The target is a bacterial CheW-like domain-containing protein: MSDIAQDSAFALLLRMQVEARAQAPGLPEQTQAAPLWSGLGFRLAGLSLLVSLDQIAEVLVRPEVTRVPGTKRWVKGVANVRGSLLTIIDLAEYFGKAPVPMDDKARLLVMHVGDFSTALVVNEVLGLKHFDAERDRRDIAGLDNAVLMHVQTAYAQDDTLWGVFDLRSLTESLTFKHVAA

The starting design is a 73-residue minibinder: MIEKILEKAEEEIKKYTKGSYQMFESEDYVTFVFKKNDIPYVLFVYYDDELILKIYRISGAELELLEERKLKE

The predicted pose of the binder on its target:
Amino acid sequence: MSDIAQDSAFALLLRMQVEARAQAPGLPEQTQAAPLWSGLGFRLAGLSLLVSLDQIAEVLVRPEVTRVPGTKRWVKGVANVRGSLLTIIDLAEYFGKAPVPMDDKARLLVMHVGDFSTALVVNEVLGLKHFDAERDRRDIAGLDNAVLMHVQTAYAQDDTLWGVFDLRSLTESLTFKHVAA
Amino acid sequence: MIEKILEKAEEEIKKYTKGSYQMFESEDYVTFVFKKNDIPYVLFVYYDDELILKIYRISGAELELLEERKLKE
Repeated sequence: MSDIAQDSAFALLLRMQVEARAQAPGLPEQTQAAPLWSGLGFRLAGLSLLVSLDQIAEVLVRPEVTRVPGTKRWVKGVANVRGSLLTIIDLAEYFGKAPVPMDDKARLLVMHVGDFSTALVVNEVLGLKHFDAERDRRDIAGLDNAVLMHVQTAYAQDDTLWGVFDLRSLTESLTFKHVAA
Repeated sequence: MIEKILEKAEEEIKKYTKGSYQMFESEDYVTFVFKKNDIPYVLFVYYDDELILKIYRISGAELELLEERKLKE
């Protein structure tokens, strides 16, 4: 995040250059459908993030949670939802940030891990987002933020940088285990 | 210490389920969450002068203590 002002200025200059080219007479162009990247937008600890829909099973409002002993603070407990047992993780707290507030905006991103389901509490879910997979793509190299360790690419839209969060990478980093039969 | 707690907890969980369970551990505790006959349970092992096992049933937002006993070291 340290160079956002630099990135914004570069993005502005690029937009000006594109506008100039669009107004000039030029060679005929054959427009092809740009590949789209689509995912679910969410807020976590002040960051704007995306998750691919193939990594989540559903989005839930926060259910009633049963605290279990002997777990880290970011393990909020378990919930039995429609016969499925969910482990509830405060994702902001997992990354060492303030816990997600218990308000009307908080949501759970539910994913299946083996025979169990994990529900990640996030600050807000913003709905489906669409990006030009090539033109909007940005690299997020070298940032020293624990959340960004699970972000390999990003997309820029309307002066907002959206990091694509890899839930599979997160699952492999979690300090609790699923033991299969 | 955690290695001993984990070893004993793994012995005990086999008495309650042959299915999958989720394991949480810290320096001083091991907690298993599992289902038996579609009912969710918690198995909790910790050291307090001796190894203690607690079994709870998860009932809504509450834990109901079903069993507490000392384990042999």

In the starting model, the binder's first strand pairs with the target backbone at Lys177 and Val179. The binder's sheet covers a largely nonpolar patch that includes target Val78, Leu85, Phe116 and Phe176, and also meets the target loop running from Glu64 to Thr71. All structures and changes in binding described here are computed predictions, with no measurement behind them.

Each variant makes a substitution in the parent, meaning the best binder design so far.

## Variant 1: Phe44Trp

What does Phe44Trp, a larger ring on the binder's third strand, do?

Result: The variant ranks worse. Phe44 lies against target Pro69 and Gly70, whereas tryptophan keeps only Pro69. Although binder Thr31 gains a hydrogen bond to the Gly70 backbone, the bulkier ring seems to fit this loop less well.

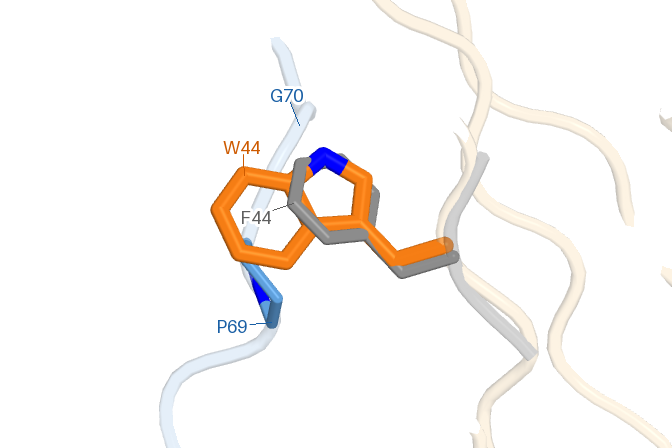
Phe44Trp beside target Pro69 and Gly70, with the old side chain in gray, the new one in orange and target residues in blue. The close-ups each come from a single predicted structure, whose polar contacts are dashed; some don't hold up in repeat predictions, and the text doesn't count them.

## Variant 2: Tyr21His

How does Tyr21His fare on the first strand?

Result: The ranking is essentially unchanged. Both residues rest against target Val179 and form a backbone hydrogen bond with it. That bond needs no particular side chain, which may explain the tolerance.

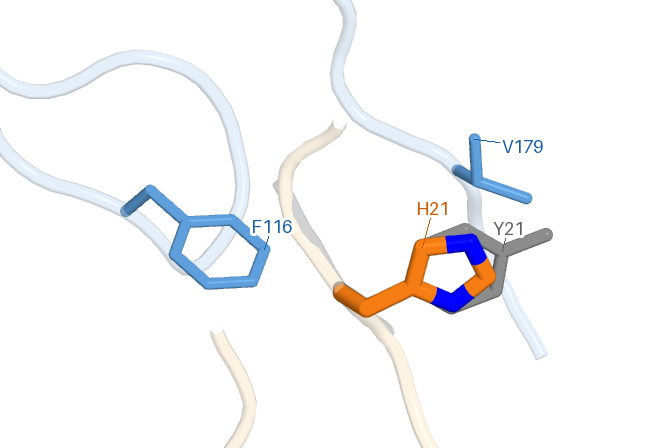
Tyr21His with target Phe116 and Val179.

## Variant 3: Phe24Trp

Further along that strand, what follows from Phe24Trp?

Result: The substitution is computed to be unfavorable. Either ring contacts target Thr71, Val75, Thr87 and Phe176, but binder Val33 now loses target Val78. The extra bulk may hold the neighboring strand away from the surface.

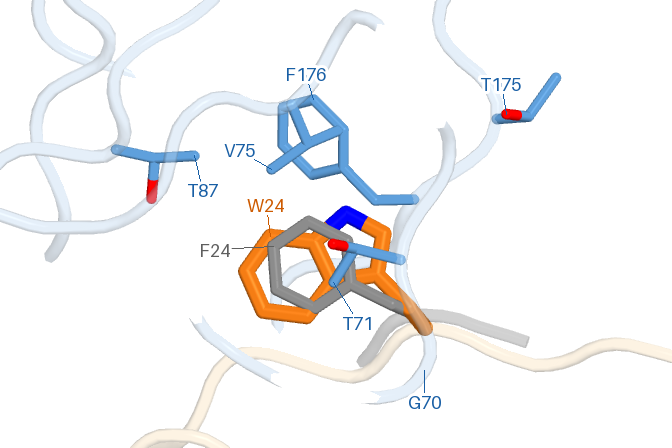
Phe24Trp among target Gly70, Thr71, Val75, Thr87, Thr175 and Phe176.

## Variant 4: Gln22Val

What happens when Gln22Val puts a short, nonpolar side chain on the first strand?

Result: This is a better predicted binder, and it becomes the parent. Valine gives up glutamine's hydrogen bond and packing with target Thr87 while staying against Phe116, Phe176 and His178. A side chain branched at its beta carbon favors strand geometry, and its compact shape probably suits these aromatic neighbors.

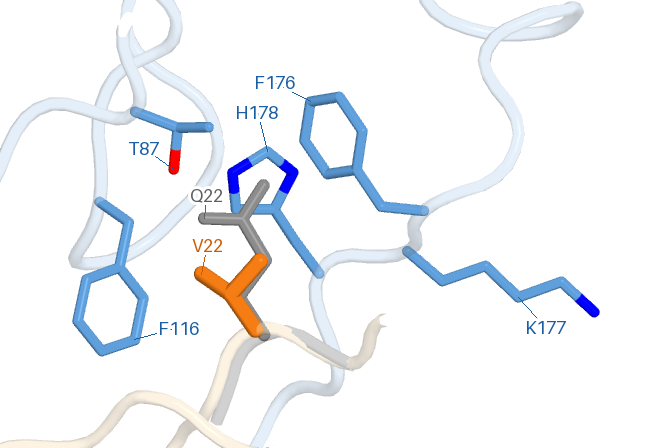
Gln22Val with target Thr87, Phe116, Phe176, Lys177 and His178.

## Variant 5: Tyr29Thr

How does the second strand respond to Tyr29Thr?

Result: The variant ranks better, so the parent now carries both Val22 and Thr29. Tyrosine sits against target Gly70, which threonine only grazes. The contacts do not explain the gain, though threonine's preference for strands may contribute.

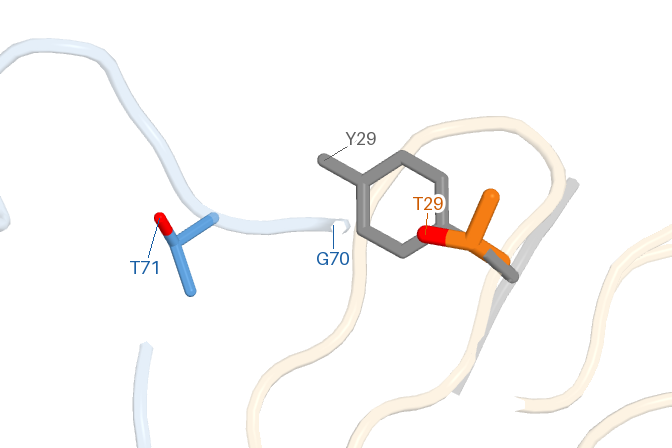
Tyr29Thr near target Gly70 and Thr71.

## Variant 6: Leu63Glu

What is the effect of Leu63Glu, which adds a charge to the fifth strand?

Result: It ranks far worse. Leu63 packs against target Thr66 in the parent, while the variant cannot be placed reliably on the target. Glutamate may be a poor replacement for a nonpolar contact, since shielding a charge from water is costly.

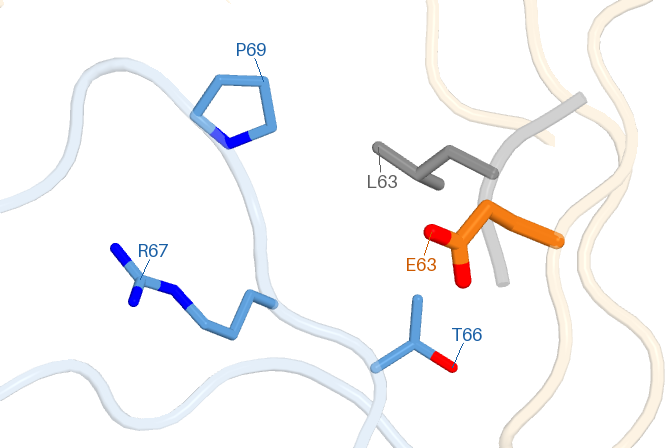
Leu63Glu with target Thr66, Arg67 and Pro69.

## Variant 7: Met23Tyr

Does Met23Tyr, on the first strand, change the prediction?

Result: Yes, the variant is a poorer predicted binder. Tyrosine retains methionine's backbone hydrogen bond and packing with target Lys177, and binder Ser26 gains a contact with target Gly70. Nothing in these contacts accounts for the decline.

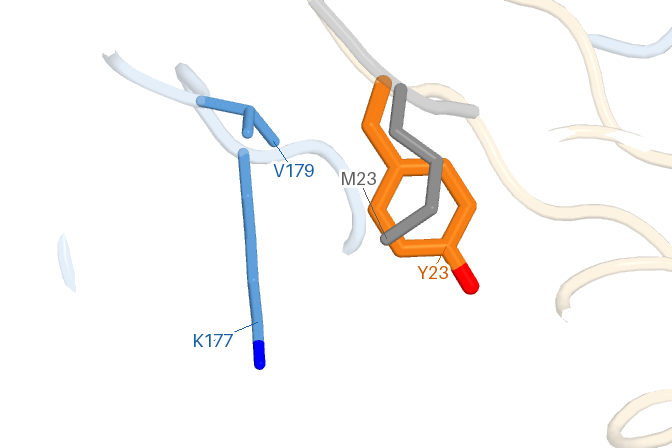
Met23Tyr beside target Lys177 and Val179.

## Variant 8: Val22Gln

With Thr29 in place, what does the reversal Val22Gln do?

Result: It is computed to be unfavorable. Glutamine recovers its hydrogen bond to target Thr87 but loses His178, and binder Val33 parts from target Val78. As in variant 4, a compact fit appears to be worth more here than that hydrogen bond.

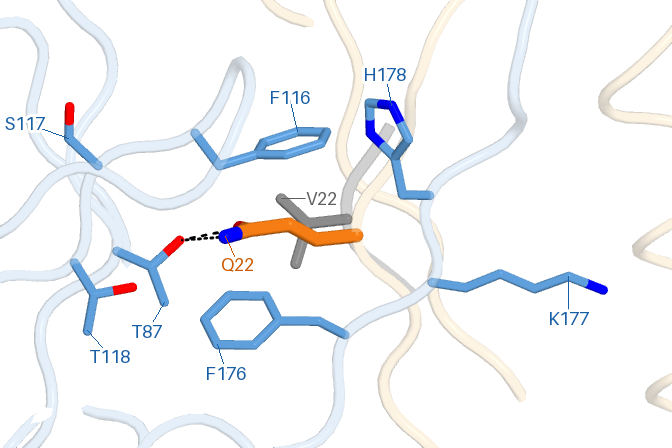
Val22Gln amid target residues including Thr87, Phe116, Phe176 and His178.

## Variant 9: Tyr56Val

What comes of shrinking a fourth-strand side chain with Tyr56Val?

Result: The design ranks far worse. Tyr56 only brushes target Pro69, and valine makes no lasting contact. Binder Thr29 gains packing against target Gly70, while binder Val33 loses target Val78. So slight a direct contact hardly explains the drop; the tyrosine may instead support neighboring binder side chains.

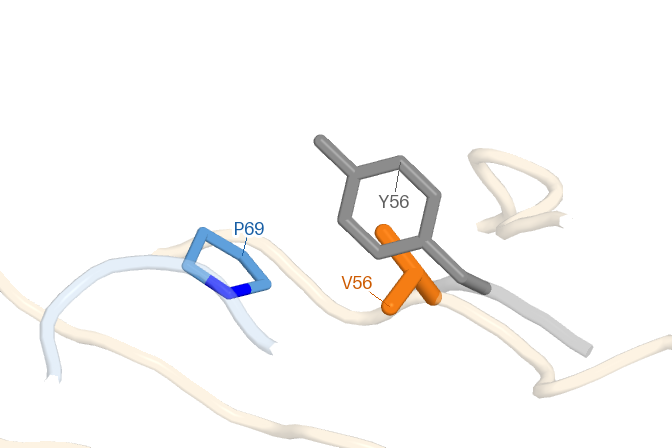
Tyr56Val near target Pro69.

## Variant 10: Pro40Gly

How does Pro40Gly, trading rigidity for flexibility on the third strand, compare with the parent?

Result: The two rank about level, and the parent is kept. Proline's marginal contact with target Leu85 disappears, as does the packing of binder Ser20 with target Asp115 and of binder Lys35 with Leu85. A new contact between binder Ile58 and target Val78 may compensate.

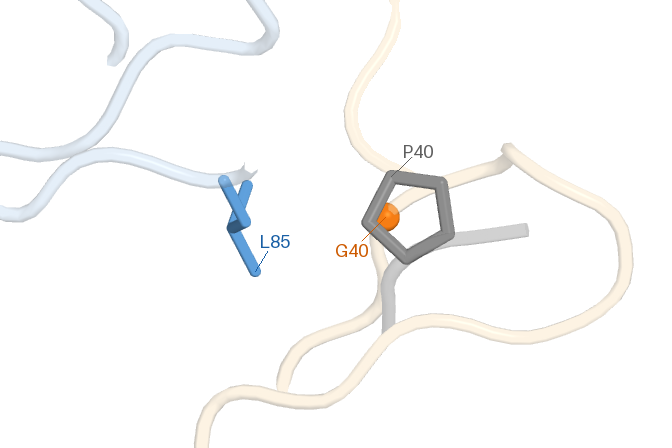
Pro40Gly beside target Leu85.

## Variant 11: Val33Leu

What if Val33Leu lengthens a nonpolar side chain on the second strand?

Result: This makes a poorer predicted binder. Leucine keeps target Val78 and Leu85 and also reaches Val68. However, binder Ser20 loses its packing with target Asp115 and its hydrogen bond to the Ala181 backbone, and binder Lys35 no longer lies against Leu85. The longer side chain may shift how the whole sheet sits.

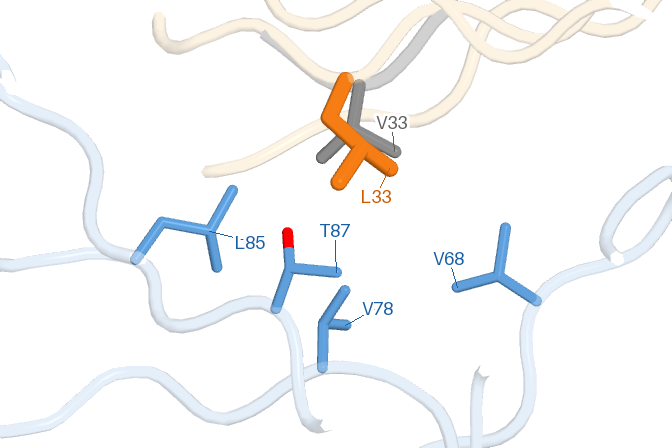
Val33Leu among target Val68, Val78, Leu85 and Thr87.

## Variant 12: Gly19Asp

In the loop before the first strand, how does Gly19Asp fare?

Result: It ranks worse. Both residues scarcely reach target Ala181, and binder Ser20 loses its packing with target Asp115. Variant 10 lost that packing without a net penalty, so the cause may lie instead in reduced loop flexibility or repulsion between the aspartates.

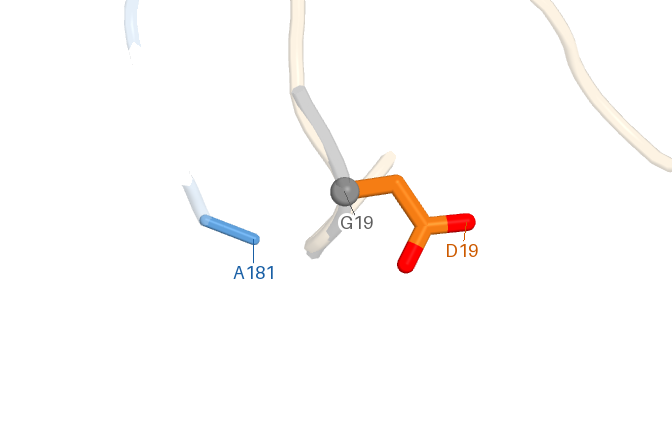
Gly19Asp near target Ala181.

## Variant 13: Thr31Val

What does Thr31Val do by exchanging a hydroxyl for a methyl on the second strand?

Result: The substitution is computed to be strongly unfavorable. Thr31 hydrogen-bonds to the backbone of target Pro69, and with valine no dependable arrangement of the complex emerges. Because the two side chains have nearly the same shape, the missing hydroxyl is the likely cause.

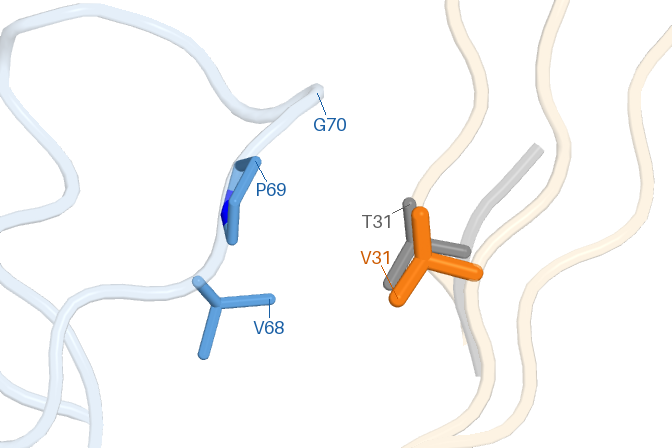
Thr31Val with target Val68, Pro69 and Gly70.

## Variant 14: Phe44Gln

Back on the third strand, what is the effect of the polar substitution Phe44Gln?

Result: The variant is a far poorer predicted binder. Ring packing against target Pro69 and Gly70 gives way to a hydrogen bond with the Pro69 backbone. Binder Thr31 loses its own bond there, and binder Ser20 loses its bond to target Ala181. A new bond from binder Ser26 to target Gly70 and packing of Thr31 against target Thr71 do not make up the difference. Taken with variant 1, this suggests that the loop prefers a nonpolar ring of moderate size.

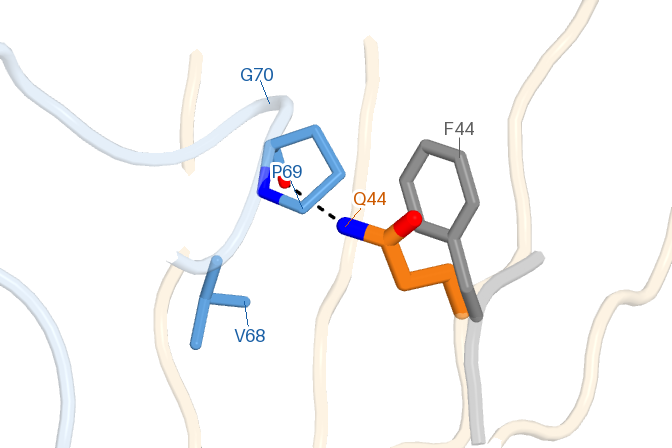
Phe44Gln beside target Val68, Pro69 and Gly70.

## Variant 15: Ala61Gly

What happens when Ala61Gly removes a methyl from the loop after the fourth strand?

Result: The ranking barely moves, and the parent stays. Alanine rests against target Glu64, whereas glycine only skims Glu64, Val65 and Thr66. Binder Gly60 also loses its backbone hydrogen bond to target Thr66, so these loop contacts seem to contribute little.

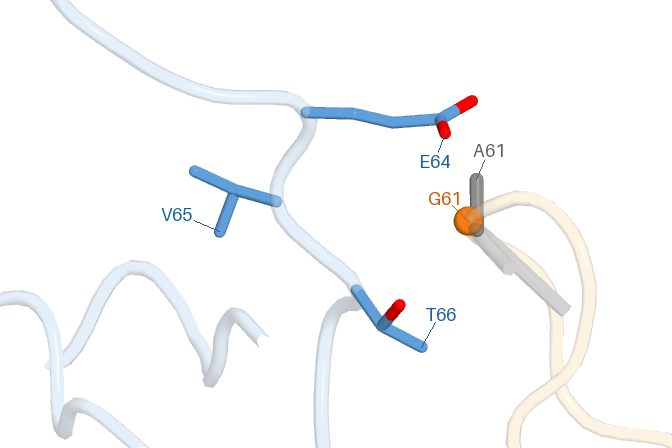
Ala61Gly with target Glu64, Val65 and Thr66.

## Variant 16: Val22Thr

How does Val22Thr, which keeps the shape but adds a hydroxyl, affect the design?

Result: It is computed to be about neutral, and valine is retained. Threonine keeps target Phe176 and His178 and adds a hydrogen bond to His178, but loses Phe116. Binder Ser20 also loses its packing with target Asp115. Since valine outranks glutamine and roughly ties with threonine, a short, beta-branched shape probably matters more than polarity.

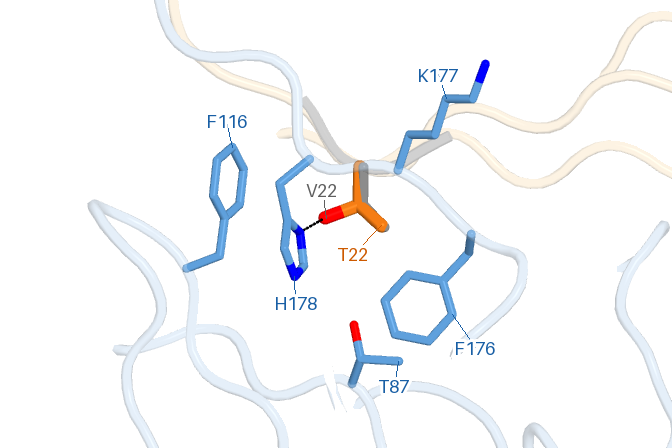
Val22Thr with target Thr87, Phe116, Phe176, Lys177 and His178.

## What the target wants

The best design carries Gln22Val + Tyr29Thr and ranks far better than the start, with a confidently predicted interface: MIEKILEKAEEEIKKYTKGSYVMFESEDTVTFVFKKNDIPYVLFVYYDDELILKIYRISGAELELLEERKLKE

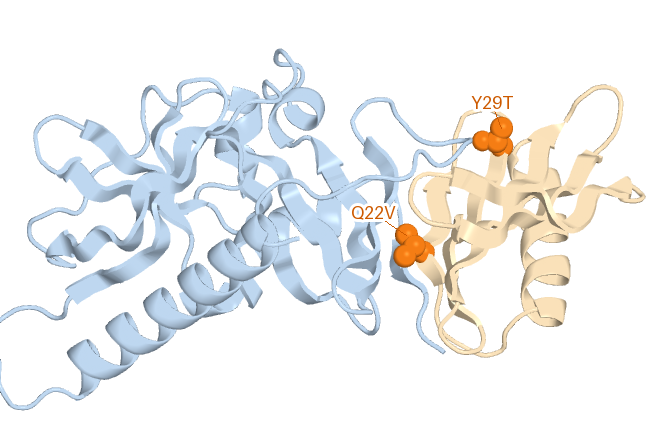
The final complex, with the target in pale blue, the binder in pale orange and the side chains changed by Gln22Val + Tyr29Thr as orange spheres.

The predictions favor a binder whose residues 21 and 23 pair through the backbone with target Val179 and Lys177. Tyrosine or histidine serves at 21, while methionine is preferred to tyrosine at 23. Between them, position 22 suits valine or threonine, set against target Phe176 and His178. Binder Phe24 and Val33 cover the adjoining nonpolar surface.

Along the target loop, the predictions favor binder Thr31 for its hydrogen bond to the Pro69 backbone, binder Phe44 against Pro69 and Gly70, and binder Leu63 against Thr66. They also favor threonine at 29 and tyrosine at 56, although neither makes much direct contact. Binder positions 40 and 61 tolerate glycine.

The changes to avoid, by these predictions, are extra bulk at 24, 33 or 44, glutamine at 22 or 44, acidic residues at 19 or 63, and valine in place of Thr31 or Tyr56.